The target was the HutD protein from Alphaproteobacteria.

Target sequence: MPETVPKILPASDRRRTPSMEGGGETTAVAVDPPDSNASEFEWKVCLTSVASAGALSVLPGTDRTISVIEGNGLNIAVEGKPPVVLTPRSEPFAFPADAPATVSLVEGPVVVLNVMSRRQHWRHRVERRHLEGQHHLDAPGGVTILLSLGNLRVDAGHHAVELRRQDAILVEELVLLTTDIPVEAYLIRFTRV

Starting minibinder sequence: SDDNDVEVYKAQTPAQKKEMAELFRAANASGDPAVEKATVKRYMDDFGFSKRQAKDLFLFAGF

Folding the sequences together gives this model.
């Protein structure tokens, strides 16, 4: 069989859904299974604009990691815990999604990366990466998604793709990442338990 | 149907949007899949969303 063509998850092709909490819009980068509802999804990756305060979903048996990728900051209040403030400089913030939580804005709208998985069948990790020059990236077992916040070339075997800001790619084999100027990216890995 | 939930949602009145959010909050607080299904049906029947749109609204409402 020929080598797998890299699967781009481009920002331009995403279905946009209004968020009834937080006053913004959500786009799905990837959802497993693809046609699942809120009680049936196993994991999801989405980008959400947040323009006002609101409640986060309370989802049984679910782990969540939130990153702020644009804007001045997001306050997160998880019930029973001290509040935290996330900015684009903060590390991804992981917490259980089965606890009630609310968000509010530090100053003006934000864009968040929201990664969720059902802890019965999946674990996930989100890592912020600073990319400059060339980097190899493995695709071990499970699912690996790279979200780029800038221009990034991805070489997989004999195929190459170009990512722009907020494009993502499903990484299925060892790839070479190349950028001319520094790029922030988020590496998202799901593993079966 | 159209390519975005945003246009159908924008056509709702402020009172309708408030009701949709209250339905979401109640279903979210329950954690019950049967209540989620009922809410999806309400969005279709009372607010004019397609089934896919209504499921997406609920799935992403409180991200």

All structures and effects on binding described here were computed, and none was tested experimentally.

## Variant 1: M20W+F60S

M20W+F60S was disfavored by the calculation. In the starting binder, Met20 in helix 2 lay against the target's own Met20. Binder Phe60, in helix 4, sat among target Thr17, Thr26, Ala28 and Cys46. The variant could not be placed reliably on the target, so its contacts were unknown. Serine is probably too small to replace that ring, although the bulky tryptophan may also have contributed.

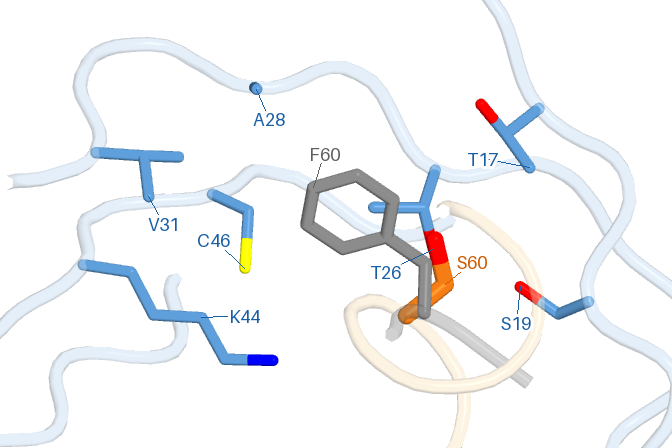
F60S overlaid on the earlier pose near target Thr17, Thr26, Ala28 and Cys46, with the old side chain gray, the new one orange and target residues blue. Here and below, any dashes link polar atoms that lie close in one sampled model; a bond that most other predictions lack is treated as absent in the text.

## Variant 2: N4E+G62I

N4E+G62I left predicted binding essentially unchanged and was not kept. Binder Asn4, near the N terminus, had only grazed target Arg16, and glutamate found no lasting partner. In the binder's C-terminal loop, Ile62 reached target Ala38, Ser57, Leu59 and Met116, and its backbone hydrogen-bonded to Lys44. However, the glycine's backbone hydrogen bond with target Ser57 disappeared, as did some packing elsewhere, so gains and losses may have cancelled.

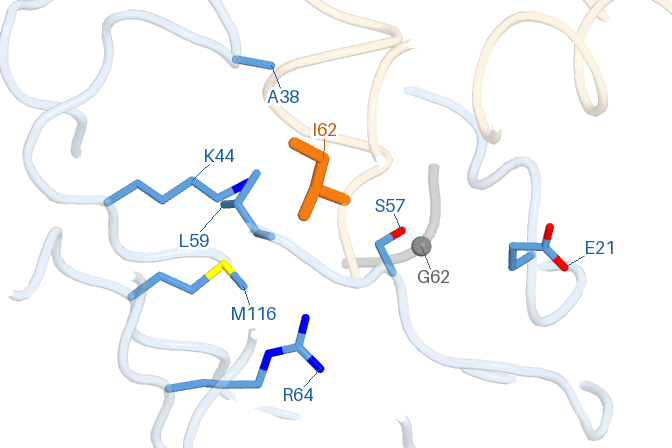
G62I with target Ala38, Lys44, Ser57, Leu59 and Met116.

## Variant 3: V6I+L57Q

With V6I+L57Q, predicted affinity fell. Binder Val6 in helix 1 had touched target Arg16 and Glu25, while binder Leu57 in helix 4 had covered target Thr17 and Pro18. No dependable arrangement emerged for the variant. A polar amide would plausibly suit the proline ring less well than leucine did, but neither change was tried alone.

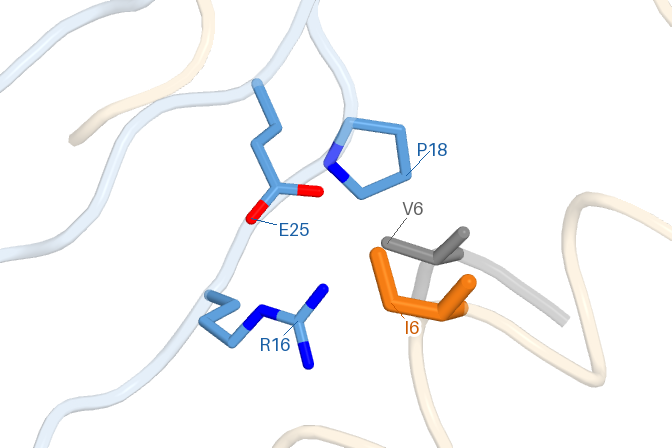
V6I beside target Arg16, Pro18 and Glu25.

## Variant 4: F60R

F60R reduced predicted binding. It removed the binder's aromatic ring from the patch formed by target Thr17, Thr26, Ala28 and Cys46, and the binder's position became uncertain. As a single change, it showed that position 60 mattered in its own right. Arginine is large too, so the likely problem was a flexible, charged side chain on an uncharged surface.

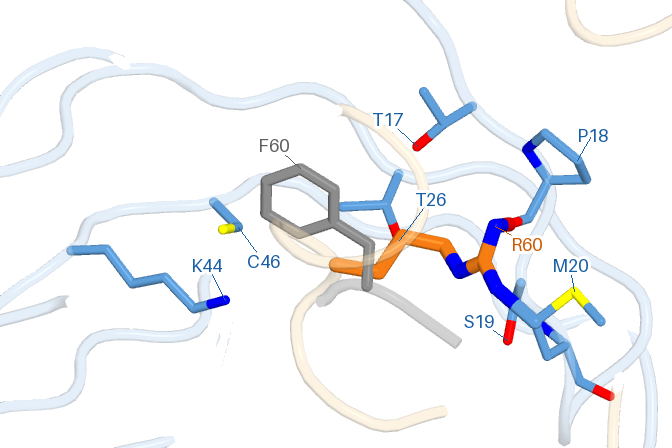
F60R among target Thr17, Thr26, Lys44 and Cys46.

## Variant 5: Y43E+F63Q

The calculation disfavored Y43E+F63Q. Binder Tyr43 in helix 3 had rested on target Met20, and the binder's last residue, Phe63, had occupied a largely nonpolar site lined by target Thr48, Val50, Leu56, Val103 and Val112. The new complex was too uncertain to interpret. Either polar replacement could have cost hydrophobic packing.

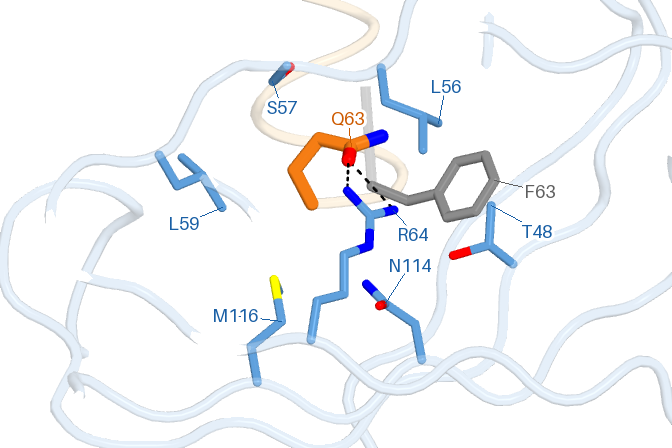
F63Q near target Thr48, Leu56, Ser57 and Arg64.

## Variant 6: Y9L+F60N

Predicted affinity fell with Y9L+F60N, leaving the starting sequence as the best design so far. Binder Tyr9 in helix 1 had lain across target Pro18 and Met20, and the variant gave no trustworthy contacts for comparison. The leucine's share was unknown, but asparagine, like serine and arginine, was probably too polar to stand in for binder Phe60.

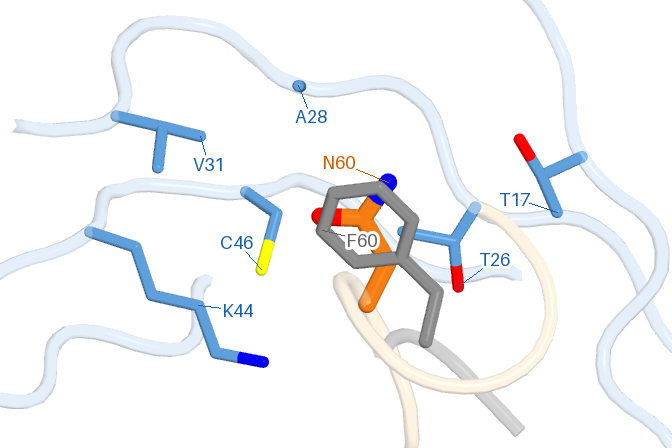
F60N overlaid on the earlier pose, with target Thr17, Thr26, Ala28, Val31 and Cys46.

## Variant 7: F24N+F63I

F24N+F63I improved predicted binding and became the best design so far. In binder helix 2, Asn24 kept the phenylalanine's contact with target Met20 but not with Glu21. Binder Ile63 stayed on target Val50 and Leu56, gave up Thr48, Val103 and Val112, and picked up Glu21. Its backbone retained hydrogen bonds to target Ser57 and Arg64 and added another to Ser57.

A smaller hydrophobic residue may have let the end of the chain settle better, though the gain could not be assigned to either change.

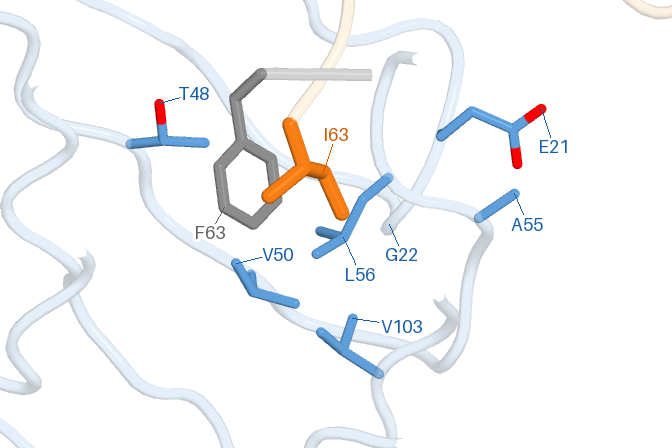
F63I with target Glu21, Thr48, Val50, Leu56 and Val103.

## Variant 8: D5E+R25K

The modelled interface deteriorated with D5E+R25K, and both changes were dropped. In binder helix 1, Glu5 lay against target Arg16 and Thr17 and hydrogen-bonded to the latter, where aspartate had only skimmed the surface. In helix 2, however, Lys25 failed to keep the salt bridge from binder Arg25 to target Glu21. That loss may have outweighed the new contacts: lysine preserves the charge but lacks arginine's reach and its broad hydrogen-bonding group.

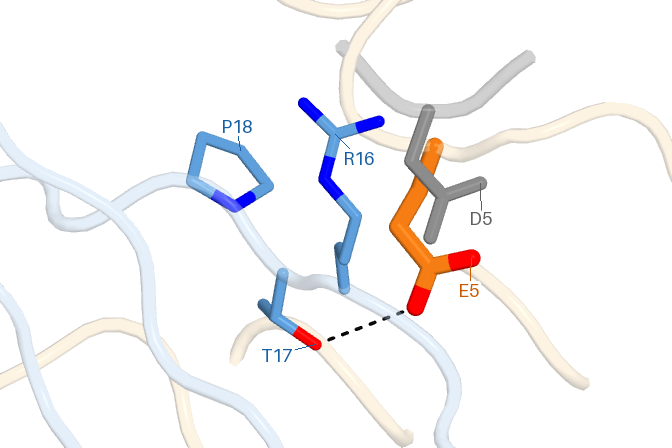
D5E beside target Arg16, Thr17 and Pro18.

## Variant 9: F58I

Predicted affinity rose sharply with F58I, which was carried forward. This helix 4 position touched target Ala38 both before and after, so its own contacts did not explain the gain. Nearby, binder Phe60 reached target Val31 and the backbone of binder Ala61 hydrogen-bonded to target Ser19, while binder Asn28 lost touch with target Leu59. Removing the bulky ring may have allowed the end of helix 4 to sit more snugly.

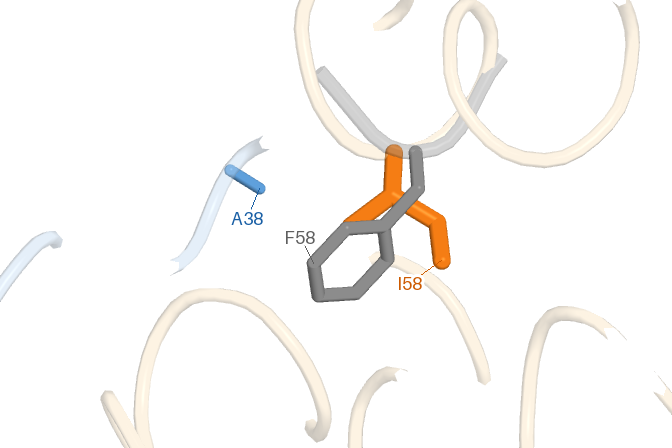
F58I next to target Ala38.

## Variant 10: D2K

D2K made no appreciable difference to predicted binding and was not retained. Neither aspartate nor lysine at this position in the binder's N-terminal loop held a persistent contact with the target, which probably explains why reversing the charge mattered so little.

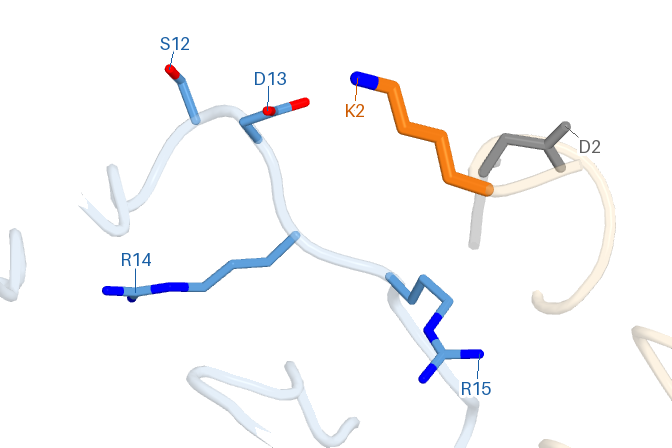
D2K with target Ser12, Asp13, Arg14 and Arg15.

## Variant 11: D5A+I58L

D5A+I58L was neither favored nor disfavored by the calculation, so the best design so far stood. Binder Ala5 brushed target Arg16 and Pro18 much as aspartate had, and binder Leu58 touched target Ala38 more lightly than isoleucine. This suggested that the earlier gain at position 58 owed more to losing the ring than to isoleucine's particular shape.

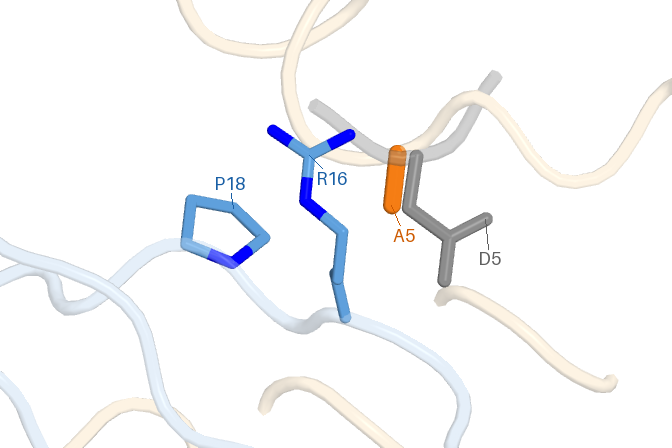
D5A near target Arg16 and Pro18.

## Variant 12: D5L+L59H

With D5L+L59H the modelled interface improved, giving a new best design so far. Binder Leu5 settled onto target Thr17 and Pro18, replacing a glancing contact with nonpolar packing. In helix 4, binder His59 preserved the leucine's contacts with target Ala38 and Phe41 and its backbone hydrogen bond to Lys44. It left target Asn37, but leaned on Lys44 and hydrogen-bonded to the backbone of Ser36. Elsewhere, binder Ala61 lost its bond to target Ser19.

Histidine can both pack and hydrogen-bond, which may suit this partly polar site, but either change could have supplied the benefit.

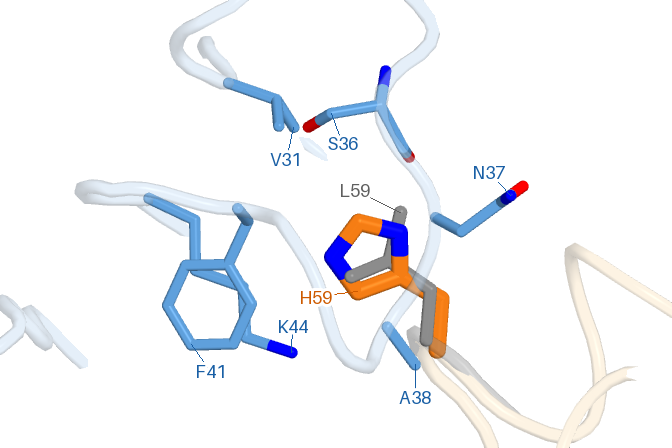
L59H among target Ser36, Asn37, Ala38, Phe41 and Lys44.

## Variant 13: Y9F+A29L

Predicted binding stayed about level with Y9F+A29L, and the pair was set aside. Binder Phe9 covered target Pro18 and Met20 as tyrosine had, suggesting that the hydroxyl contributed little. In binder helix 2, Leu29 packed against target Val58 in place of the alanine's backbone hydrogen bond to that residue, possibly an even trade.

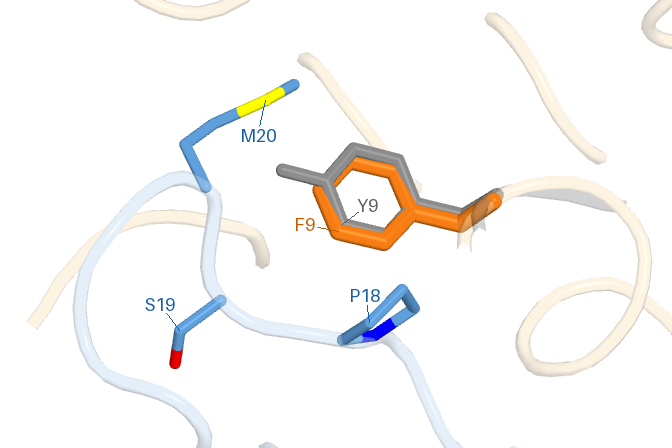
Y9F with target Pro18, Ser19 and Met20.

## Variant 14: E36S

E36S greatly reduced predicted binding and was discarded. From helix 3, binder Glu36 had lain along target Asn37 and Ala38, hydrogen-bonding to the backbone of Ala38 and Ser39 and to the Ser39 side chain. Serine kept only the last of these bonds. Binder Pro33, Ile58 and His59 also lost packing on this target loop, and new contacts elsewhere did not compensate. Glutamate's length and carboxylate, a good acceptor for backbone NH groups, probably secured the loop against the binder.

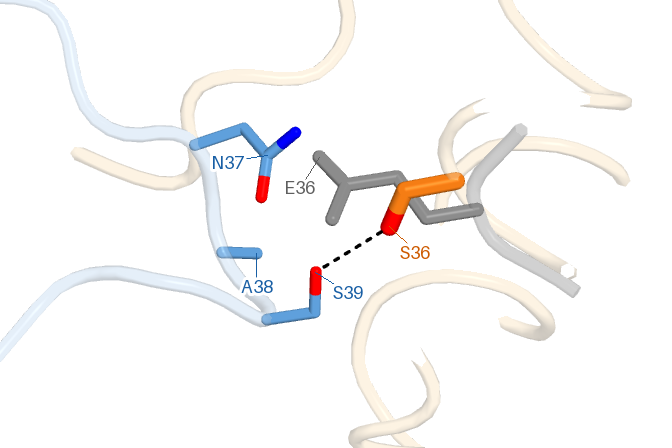
E36S beside target Asn37, Ala38 and Ser39.

## Variant 15: L5H+P33S

L5H+P33S was disfavored by the calculation and was not adopted. Binder His5 still covered target Thr17 and Pro18 and added a hydrogen bond to the Arg16 backbone. In binder helix 3, Ser33 scarcely reached target Ser39, on which the proline had rested. Losing proline's packing and rigidity, or leucine's hydrophobic surface, may have cost more than the new bond provided.

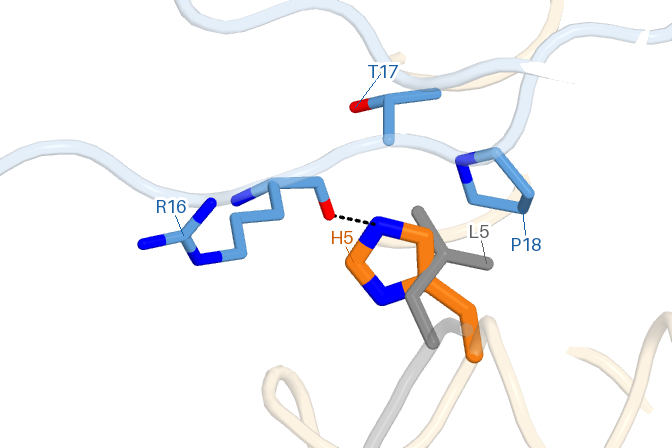
L5H alongside target Arg16, Thr17 and Pro18.

## Variant 16: N24W+E36L

With N24W+E36L, predicted affinity fell steeply. The binder shifted on the target, and its Trp24 touched target Glu21 and Ala55 as well as Met20. Binder Leu36 made no stable contact, forfeiting all of the glutamate's hydrogen bonds to target Ala38 and Ser39. Given the result for E36S, that loss was the likelier cause, although the tryptophan could have contributed.

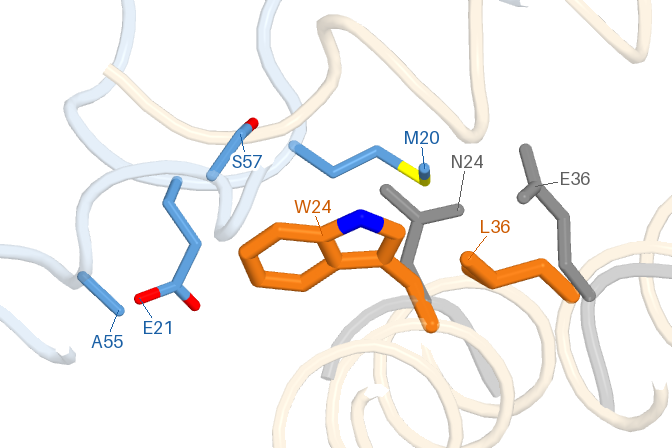
N24W+E36L with the old binder overlaid on the new pose, showing target Met20, Glu21, Ala55 and Ser57.

## The resulting design and the target's preferences

The best design overall was variant 12, carrying D5L+F24N+F58I+L59H+F63I. Its predicted binding was much improved over the start, and its interface was modelled with confidence.

Final sequence: SDDNLVEVYKAQTPAQKKEMAELNRAANASGDPAVEKATVKRYMDDFGFSKRQAKDLIHFAGI

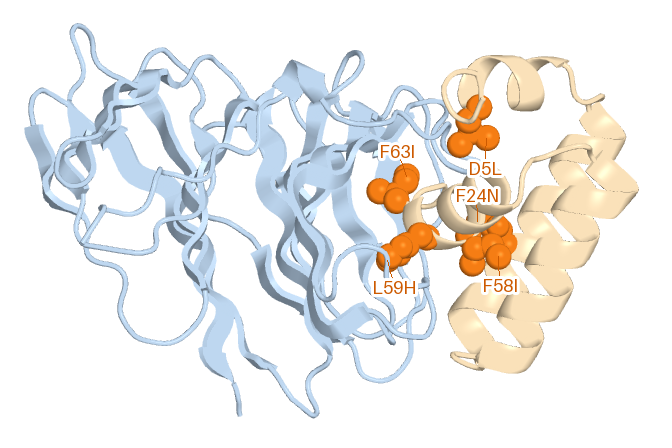
The final complex, with the target pale blue, the binder pale orange and the side chains that differ from the start as orange spheres.

The predictions favored keeping two binder residues in particular: Phe60, an aromatic ring for the uncharged patch of target Thr17, Thr26, Ala28, Val31 and Cys46, and Glu36, a carboxylate that reached the backbone of target Ala38 and Ser39. At binder position 58, beside target Ala38, they strongly preferred an aliphatic side chain to phenylalanine.

Other preferences came from paired changes and were less certain. The favored binder covered the target stretch from Thr17 to Met20 with its largely nonpolar Leu5, Tyr9, Met20 and Leu57, with the smaller Asn24 alongside. Its Arg25 formed a salt bridge with target Glu21, and its His59 combined packing and hydrogen bonding near target Ser36, Phe41 and Lys44. Its hydrophobic Ile63 lay on target Val50 and Leu56, with the backbone bonded to Ser57 and Arg64. The salt bridge from binder Asp56 to target Arg15 was also present but was never varied.

The calculations argued against polar or charged residues at binder position 60 and short or nonpolar ones at 36, and more tentatively against glutamine at 57 or 63 and lysine at 25. Extra contacts alone did not reliably raise predicted affinity, especially when an existing hydrogen bond or salt bridge was lost in the same variant.